A binder had to meet two chemical demands at this site, part of a DUF1493 domain-containing protein from Enterobacterales. Loops exposed nonpolar side chains and backbone groups, while nearby helices carried charged residues, most of them acidic. Nonpolar surface favors burial, but a polar group taken out of water needs a new partner.

Target sequence: METVSDKEIQAMILKELPLMTSFTLKIQTPDIDSPLQETFEAEDIAEMAQALFRHFGTEHSCFDLAAYYPWKTSGWFSRKPVIQDKPPLTIRMFVASVKAGRWSSG

Starting binder, a nanobody of 126 residues: QVQLQESGGGLVQAGGSLRLSCAASGSTSNIGNMGWYRQAPGKEREFVAGITRLLKAEYADSVKGRFTISRDNAKNTVYLQMNSLKPEDTAVYYCAVWLRVRLRYEDVDLSDLQYWGQGTQVTVSS

Predicted starting complex, target first:
Amino acid sequence: METVSDKEIQAMILKELPLMTSFTLKIQTPDIDSPLQETFEAEDIAEMAQALFRHFGTEHSCFDLAAYYPWKTSGWFSRKPVIQDKPPLTIRMFVASVKAGRWSSG
Amino acid sequence: QVQLQESGGGLVQAGGSLRLSCAASGSTSNIGNMGWYRQAPGKEREFVAGITRLLKAEYADSVKGRFTISRDNAKNTVYLQMNSLKPEDTAVYYCAVWLRVRLRYEDVDLSDLQYWGQGTQVTVSS
């Protein structure tokens, strides 16, 4: 049985998320370590994760988006940095969990 | 089918302010980014400002600090507050929206994801 490559897993993650484009319609690829919460709503992640885990048979009883959302956004008049009280959720974490056969961030 | 209705353009003296509004109607559940472009006579249409569903804004360098974009997701409406207007801001301003798509479900040309309003004239007198 061949081992699934990191690039194959990442490609599926990106396909199952809303397409990320610039305001000038240039396709953008999220950095593997960037917080997905900066770009995607919890529902977007839930749909991608369900498809990903089903496809690869990843055990995911510990996966809980309440650990990662809500993500704070800047207010209209705020000039202070936004300080998050939830950890980042990244493509690398999903890739690692698929390779391990289970969601392991805890 | 998304329809865009722009308002708020007009004639204003240099140093003045205007507020543009654009309401989206129709099939609005998949609206992602919203924004504004402008086109001066004899020039190409250029990006002015855009804002994501998560309220993250970007601006063209020429308008930073003078223009502020905002949106009301419940009303599917985007706004552009234009302060300290200059004669070079004179243009037709177009509302634009970008649809959210997952390539898994749809096979579309990216240019088909963008919808445009009819434009509203902004004229800044010197």

All structures and binding outcomes here were predicted by computer, and none was measured. Numbering runs sequentially along each chain, without an antibody numbering scheme. Every replacement was made in the binder, whose CDR1, CDR2 and CDR3 loops faced the target, and each step was built on and compared with the best design so far.

## Step 1: positions 54 and 102

Provided Leu54 to Thr in CDR2 and Arg102 to Gln in CDR3 were present, the binder's predicted hold loosened. Thr54 traded packing on the target's Phe40 and Glu41 for a hydrogen bond to its Glu38 backbone. Neutral Gln102 kept a hydrogen bond to the target's Glu16 backbone but lost salt bridges to Asp44 and Glu47. Either change could have been responsible.

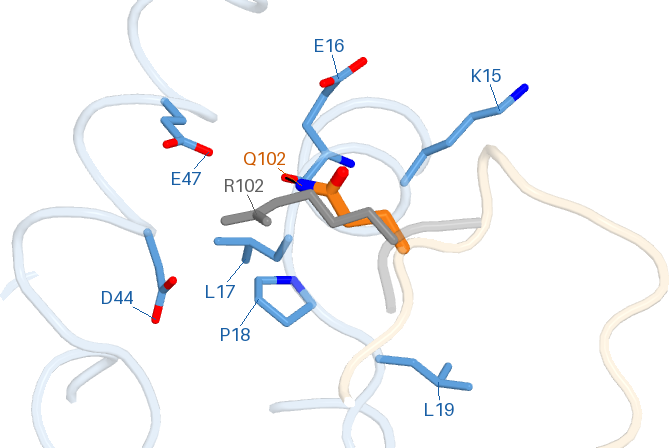
Arg102 to Gln near the target's Glu16, Asp44 and Glu47, with the old side chain gray, the new one orange and target residues blue. Here and below, any dashes link polar atoms that lie close in one sampled model; some don't hold up in repeat predictions, and the text doesn't count them.

## Step 2: positions 50 and 103

The variant with Gly50 to Lys in CDR2 and Leu103 to Phe was expected to bind far less tightly. No reliable pose emerged. Gly50 had only grazed the target's Phe23, and Leu103 had rested on its Leu19. A long, charged lysine may not have fitted where glycine sat.

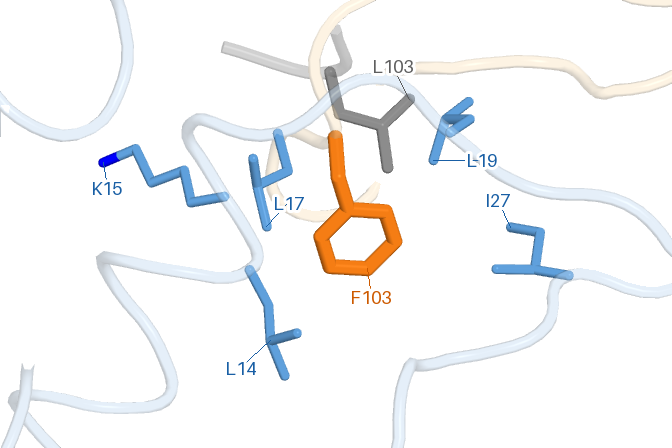
Leu103 to Phe near the target's Leu14, Lys15 and Leu19.

## Step 3: positions 103 and 110

With Leu103 to Ile and Leu110 to Tyr in place, both in CDR3, modelled binding was weaker. Ile103 still met the target's Leu19, and Tyr110 added Leu19 to its existing contact with the target's Ile27. These contacts did not explain the decline.

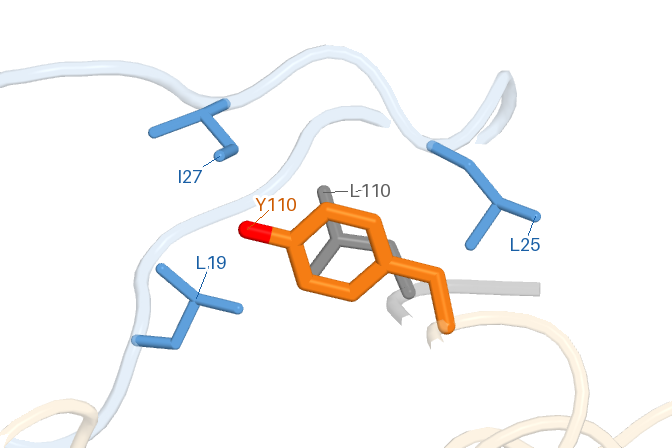
Leu110 to Tyr near the target's Leu19, Leu25 and Ile27.

## Step 4: positions 51 and 100

Taken together, Ile51 to Lys and Arg100 to Tyr appeared strongly to disfavor predicted binding. The complex could not be modelled with confidence. Tyrosine could not reproduce Arg100's salt bridge with the target's Asp44. Ile51 had hardly met the target, but a charge there might have disturbed the binder's own packing.

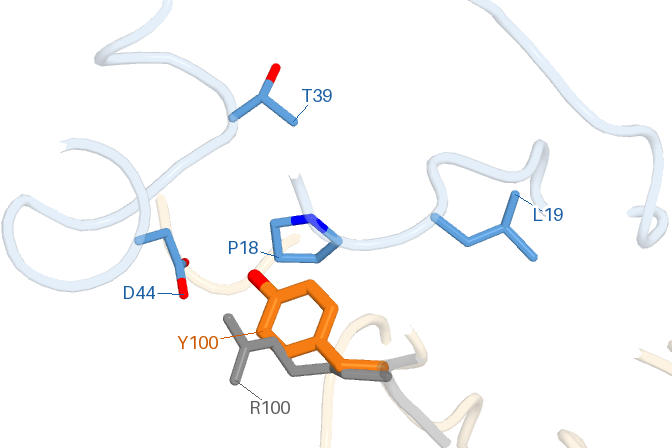
Arg100 to Tyr near the target's Pro18 and Asp44.

## Step 5: positions 52 and 104

With Thr52 to Ile and Arg104 to Pro, computed affinity fell sharply. The binder's placement became uncertain. Thr52 had only brushed the target's Phe23, whereas Arg104 had lain against its Lys15 and formed a salt bridge with Glu16. Proline removed that charge and may also have distorted CDR3.

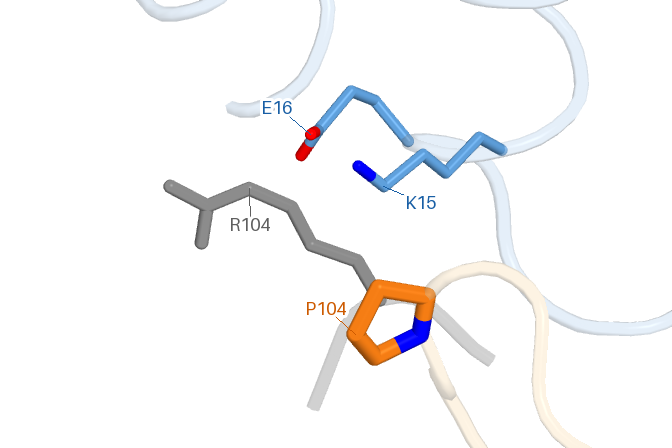
Arg104 to Pro near the target's Lys15 and Glu16.

## Step 6: positions 58 and 103

When Glu58 to Tyr and Leu103 to Tyr were present, the predicted hold loosened. The tyrosines kept the old contacts with the target's Phe23 and Leu19, respectively. However, the binder's Arg102 stopped packing on the target's Leu17 and Pro18, and Arg104 on its Glu16, suggesting that a ring at 103 unsettled its neighbors.

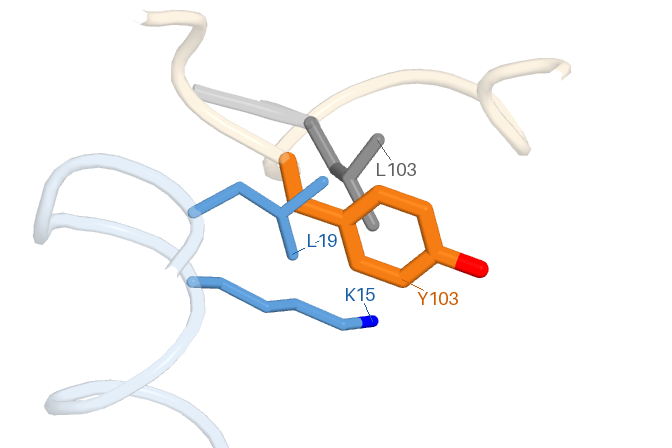
Leu103 to Tyr near the target's Lys15 and Leu19.

## Step 7: positions 50 and 104

The Gly50 to Lys and Arg104 to Gly variant was expected to bind much less tightly. Again there was no dependable pose. Glycine offered the target's Glu16 no charge and probably made the loop more flexible. Lys50 had now appeared in two such results, though never alone.

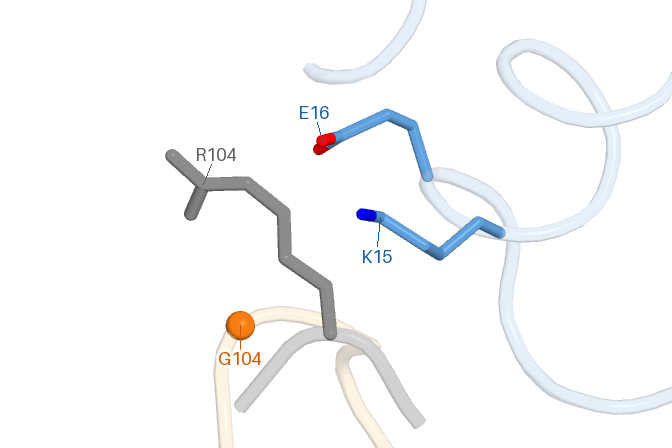
Arg104 to Gly, laid onto the earlier design's pose, near the target's Lys15 and Glu16.

## Step 8: positions 102 and 114

With Arg102 to Tyr and Gln114 to Ser in place, predicted binding was about the same. Tyr102 gave up both salt bridges and the backbone hydrogen bond but packed along the target's Glu16, Leu17 and Pro18. The shorter Ser114 lost contact with the target's Leu25. Ring packing may have compensated, so charge at 102 seemed dispensable. The starting design remained the best so far.

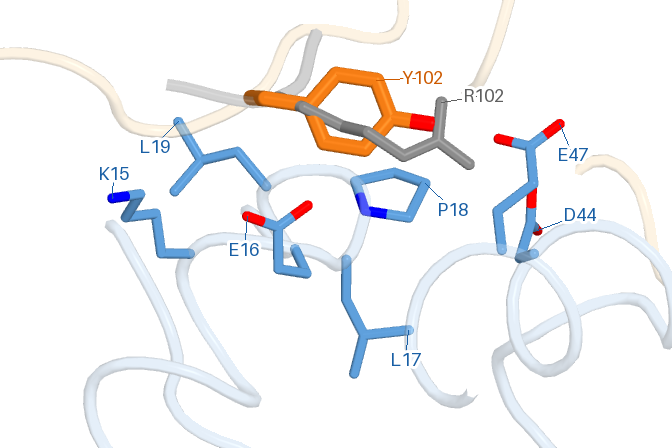
Arg102 to Tyr near the target's Glu16, Leu17, Pro18, Asp44 and Glu47.

## Step 9: positions 33 and 98

As a pair, Asn33 to Gln in CDR1 and Trp98 to Leu in CDR3 appeared to favor binding in the prediction. Asn33 had simply packed on the target's Phe23. Glutamine, one carbon longer, kept that contact and hydrogen-bonded to the target's Thr21 and Ser22 backbone. Leu98 retained the target's Leu25 and exchanged Phe23 for Thr21. The smaller side chain may have made room for glutamine, but their contributions were not separated. Both were carried forward.

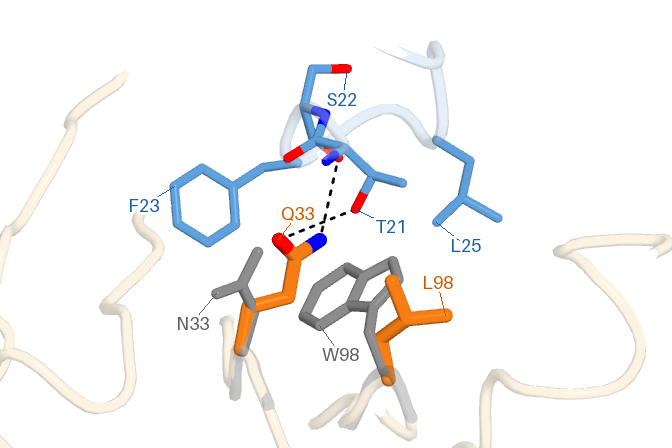
Asn33 to Gln and Trp98 to Leu near the target's Thr21, Ser22, Phe23 and Leu25.

## Step 10: positions 98 and 110

With Leu98 to Ala and Leu110 to Glu, predicted affinity fell steeply. In the best design so far, Leu110 covered the target's Leu19, Thr21, Leu25 and Ile27; glutamate met only Leu25. Ala98 exchanged the target's Thr21 and Leu25 for Phe23, and the binder's Gln33 lost its hydrogen bonds. This largely nonpolar patch probably suited neither a tiny side chain nor an acid.

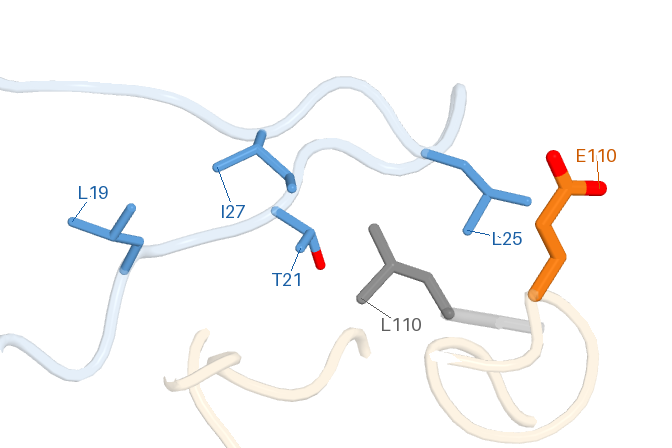
Leu110 to Glu near the target's Leu19, Thr21, Leu25 and Ile27.

## Step 11: positions 54 and 100

Once Leu54 to Tyr and Arg100 to Ile were present, the modelled hold loosened greatly. Tyr54 preserved packing on the target's Thr39, Phe40 and Glu41 and added a hydrogen bond to the Glu41 backbone. Ile100 touched the target's Pro18 but could not pair with Asp44, making the missing salt bridge the likelier cost.

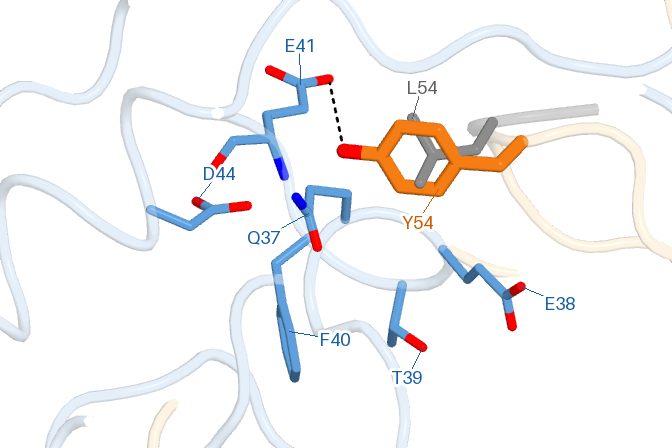
Leu54 to Tyr near the target's Thr39, Phe40 and Glu41.

## Step 12: positions 50 and 102

The Gly50 to Tyr and Arg102 to Pro variant was predicted to bind far less tightly. It gave no trustworthy pose. A bulky residue at 50 may have crowded the target's Phe23, while proline both restricted CDR3 and lacked arginine's means of bonding to the target's Glu16, Asp44 and Glu47.

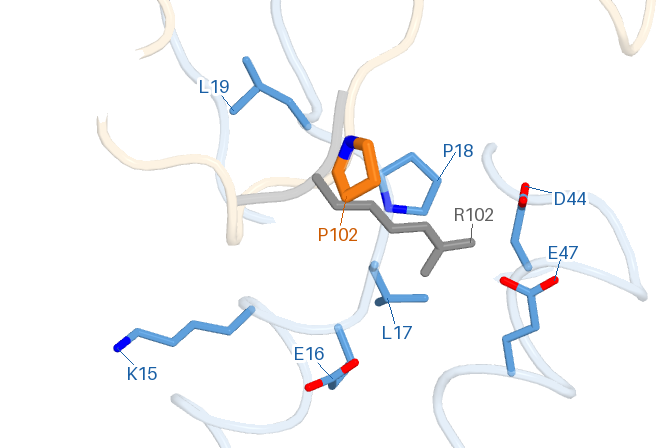
Arg102 to Pro near the target's Glu16, Pro18, Asp44 and Glu47.

## Step 13: positions 100 and 110

With Arg100 to Tyr and Leu110 to Phe in place, computed binding was much weaker. Phe110 met the same target residues as leucine. Tyr100 packed on the target's Pro18 and hydrogen-bonded to Asp44, but a neutral hydroxyl was apparently a poor substitute for a positive charge. The binder's Lys56 also lost a salt bridge to the target's Glu38.

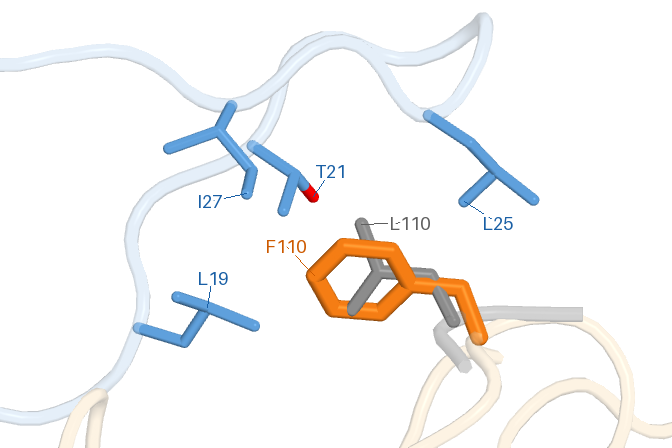
Leu110 to Phe near the target's Leu19, Thr21, Leu25 and Ile27.

## Step 14: positions 54 and 103

Together, Leu54 to Phe and Leu103 to Tyr appeared to disfavor modelled binding. Phe54 extended its packing to the target's Glu38, but Tyr103 left the target's Leu19 and found no stable partner. The binder's Leu110 also lost Leu19, and Arg104 its salt bridge. As in step 6, tyrosine at 103 may have disturbed the loop.

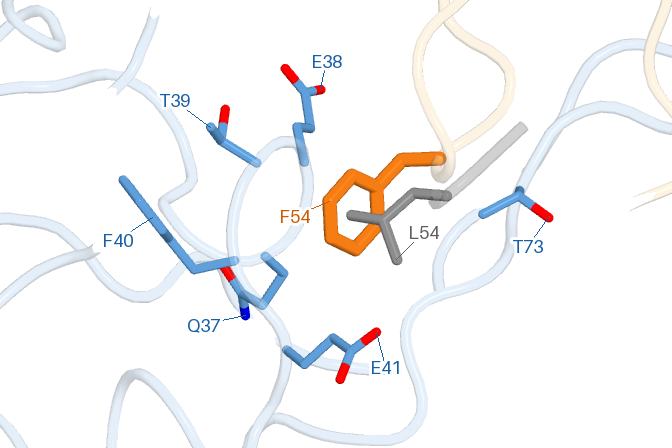
Leu54 to Phe near the target's Glu38, Thr39, Phe40 and Glu41.

## Step 15: positions 33 and 104

With Gln33 to Leu and Arg104 to Glu, predicted affinity dropped a long way. Leu33 still lay on the target's Phe23 but had no amide to bond with Thr21 and Ser22. Glu104 made no lasting contact, plausibly because the target's Glu16 now repelled it.

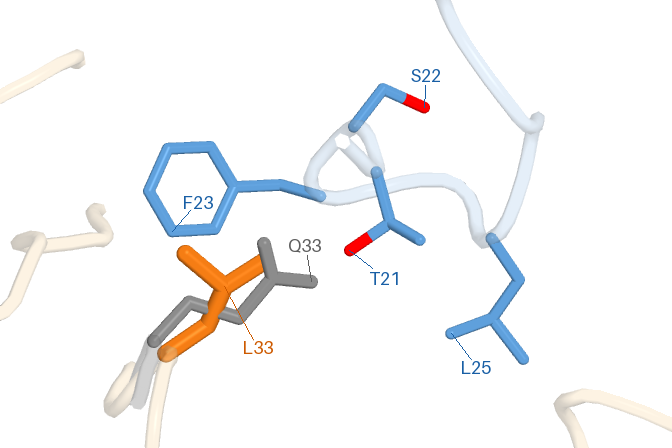
Gln33 to Leu near the target's Thr21, Ser22 and Phe23.

## Step 16: positions 53 and 104

Provided Arg53 to Ile and Arg104 to Lys were present, the computed hold loosened. Ile53 could not keep the salt bridge to the target's Glu41. Lys104 still packed on the target's Lys15 but, although positive, no longer paired with Glu16. Arginine's longer reach and broader charged group may have mattered.

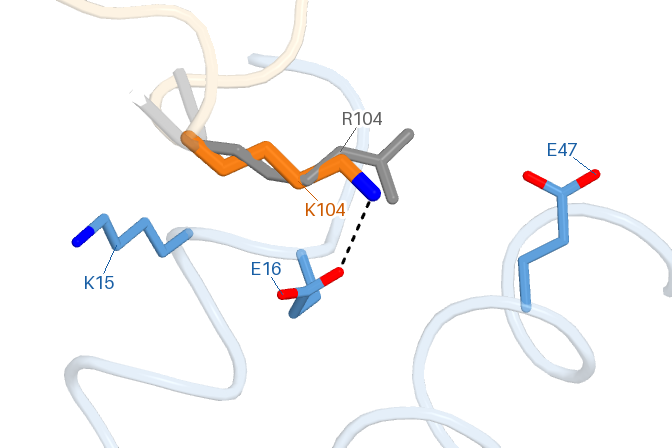
Arg104 to Lys near the target's Lys15, Glu16 and Glu47.

## Step 17: positions 98 and 103

The Leu98 to Lys and Leu103 to Phe variant was expected to bind much less tightly. Lys98 hydrogen-bonded to the target's Thr21, while the binder's Gln33 traded its original hydrogen bonds for one to the Thr21 backbone. Phe103 moved from the target's Leu19 to Lys15. A charge beside the target's Leu25 and the lost leucine packing were both plausible costs.

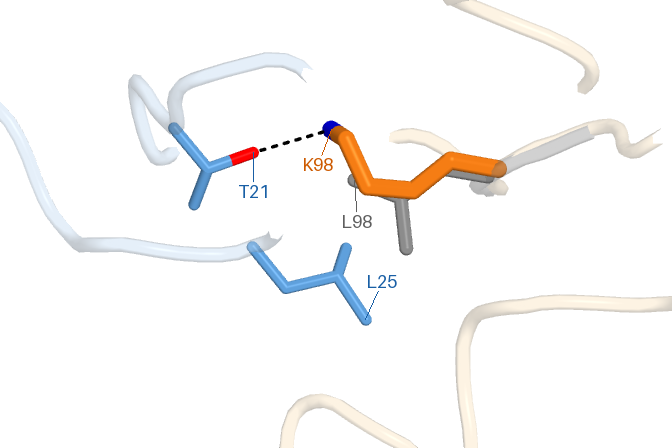
Leu98 to Lys near the target's Thr21 and Leu25.

## Step 18: positions 54 and 110

With Leu54 to Phe and Leu110 to Asp in place, predicted binding was far weaker. The pose shifted, and Gln33's hydrogen bonds were again rearranged. Phe54 additionally reached the target's Thr73, but Asp110 only skimmed the target's Leu25, Lys26 and Ile27. As in step 10, an acid seemed ill suited to this patch.

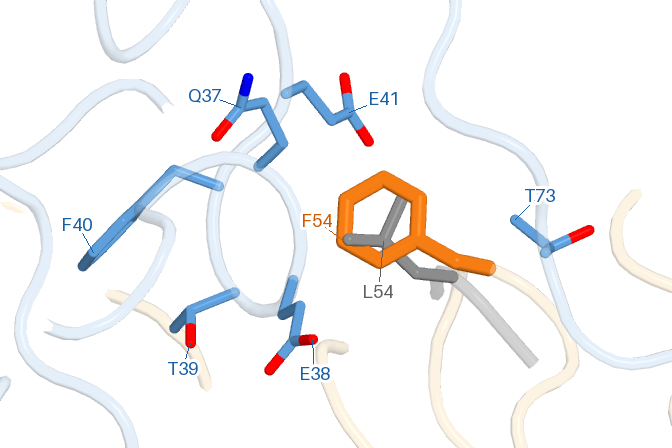
Leu54 to Phe near the target's Thr39, Phe40, Glu41 and Thr73.

## Step 19: positions 52 and 54

Taken together, Thr52 to Ile and Leu54 to Thr appeared to favor predicted binding. Where Thr52 had scarcely reached the target's Phe23, nonpolar Ile52 packed on both Phe23 and Thr39. Thr54 hydrogen-bonded to the target's Glu38 backbone while still packing on Thr39 and Phe40. The binder's Arg53 gained packing on the target's Glu41, although Lys56 lost its salt bridge.

Both replacements were kept. Each had appeared in a poorer pair, in steps 5 and 1, suggesting that Pro104 and Gln102 caused those declines, although the surrounding sequence had since changed.

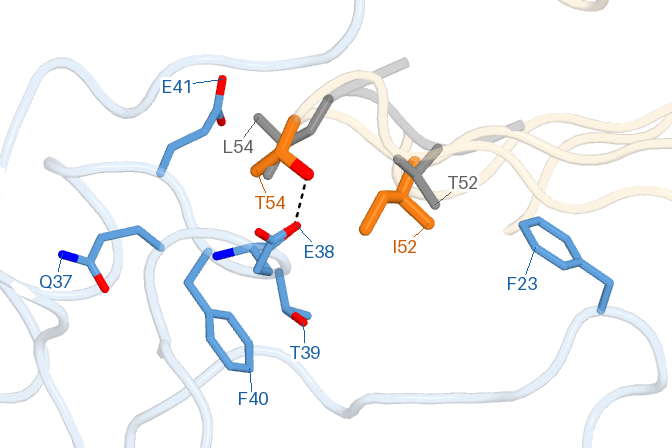
Thr52 to Ile and Leu54 to Thr near the target's Phe23, Glu38, Thr39 and Phe40.

## The resulting design

The best design overall combined Asn33 to Gln, Thr52 to Ile, Leu54 to Thr and Trp98 to Leu. It was predicted to bind far better than the starting design, and its interface was modelled with confidence.

Final sequence: QVQLQESGGGLVQAGGSLRLSCAASGSTSNIGQMGWYRQAPGKEREFVAGIIRTLKAEYADSVKGRFTISRDNAKNTVYLQMNSLKPEDTAVYYCAVLLRVRLRYEDVDLSDLQYWGQGTQVTVSS

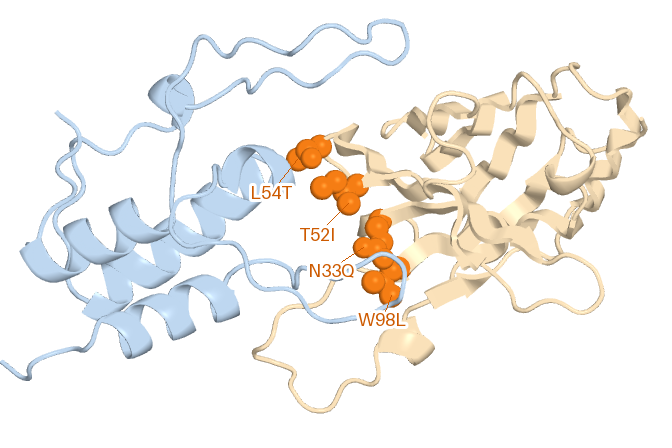
The whole final complex, with the target pale blue, the binder pale orange and side chains differing from the start as orange spheres.

## What the target asked of a binder

The predictions favored enclosing the target's Phe23 with the binder's Gln33, Phe47, Ile52 and Glu58, while Tyr37 bonded to its backbone. Leucines at binder positions 98, 103 and 110, together with Val101, suited the largely nonpolar surface around the target's Leu19 and Leu25. Neutral hydrogen-bonding side chains suited binder position 33, facing the target's Thr21 and Ser22, and position 54, facing its Glu38 backbone.

Arginines at binder positions 53, 100 and 102 paired with the target's Glu41, Asp44 and Glu47, respectively, although 102 also tolerated tyrosine. Every variant lacking Arg104 fared worse, even though that residue was not among the final contacts.

Because replacements always came in pairs, individual liabilities remained inferences. On that footing, the predictions favored avoiding bulk at binder position 50, charge at 98, loss of charge at 100, prolines at 102 and 104, aromatic rings at 103, and acids at 110.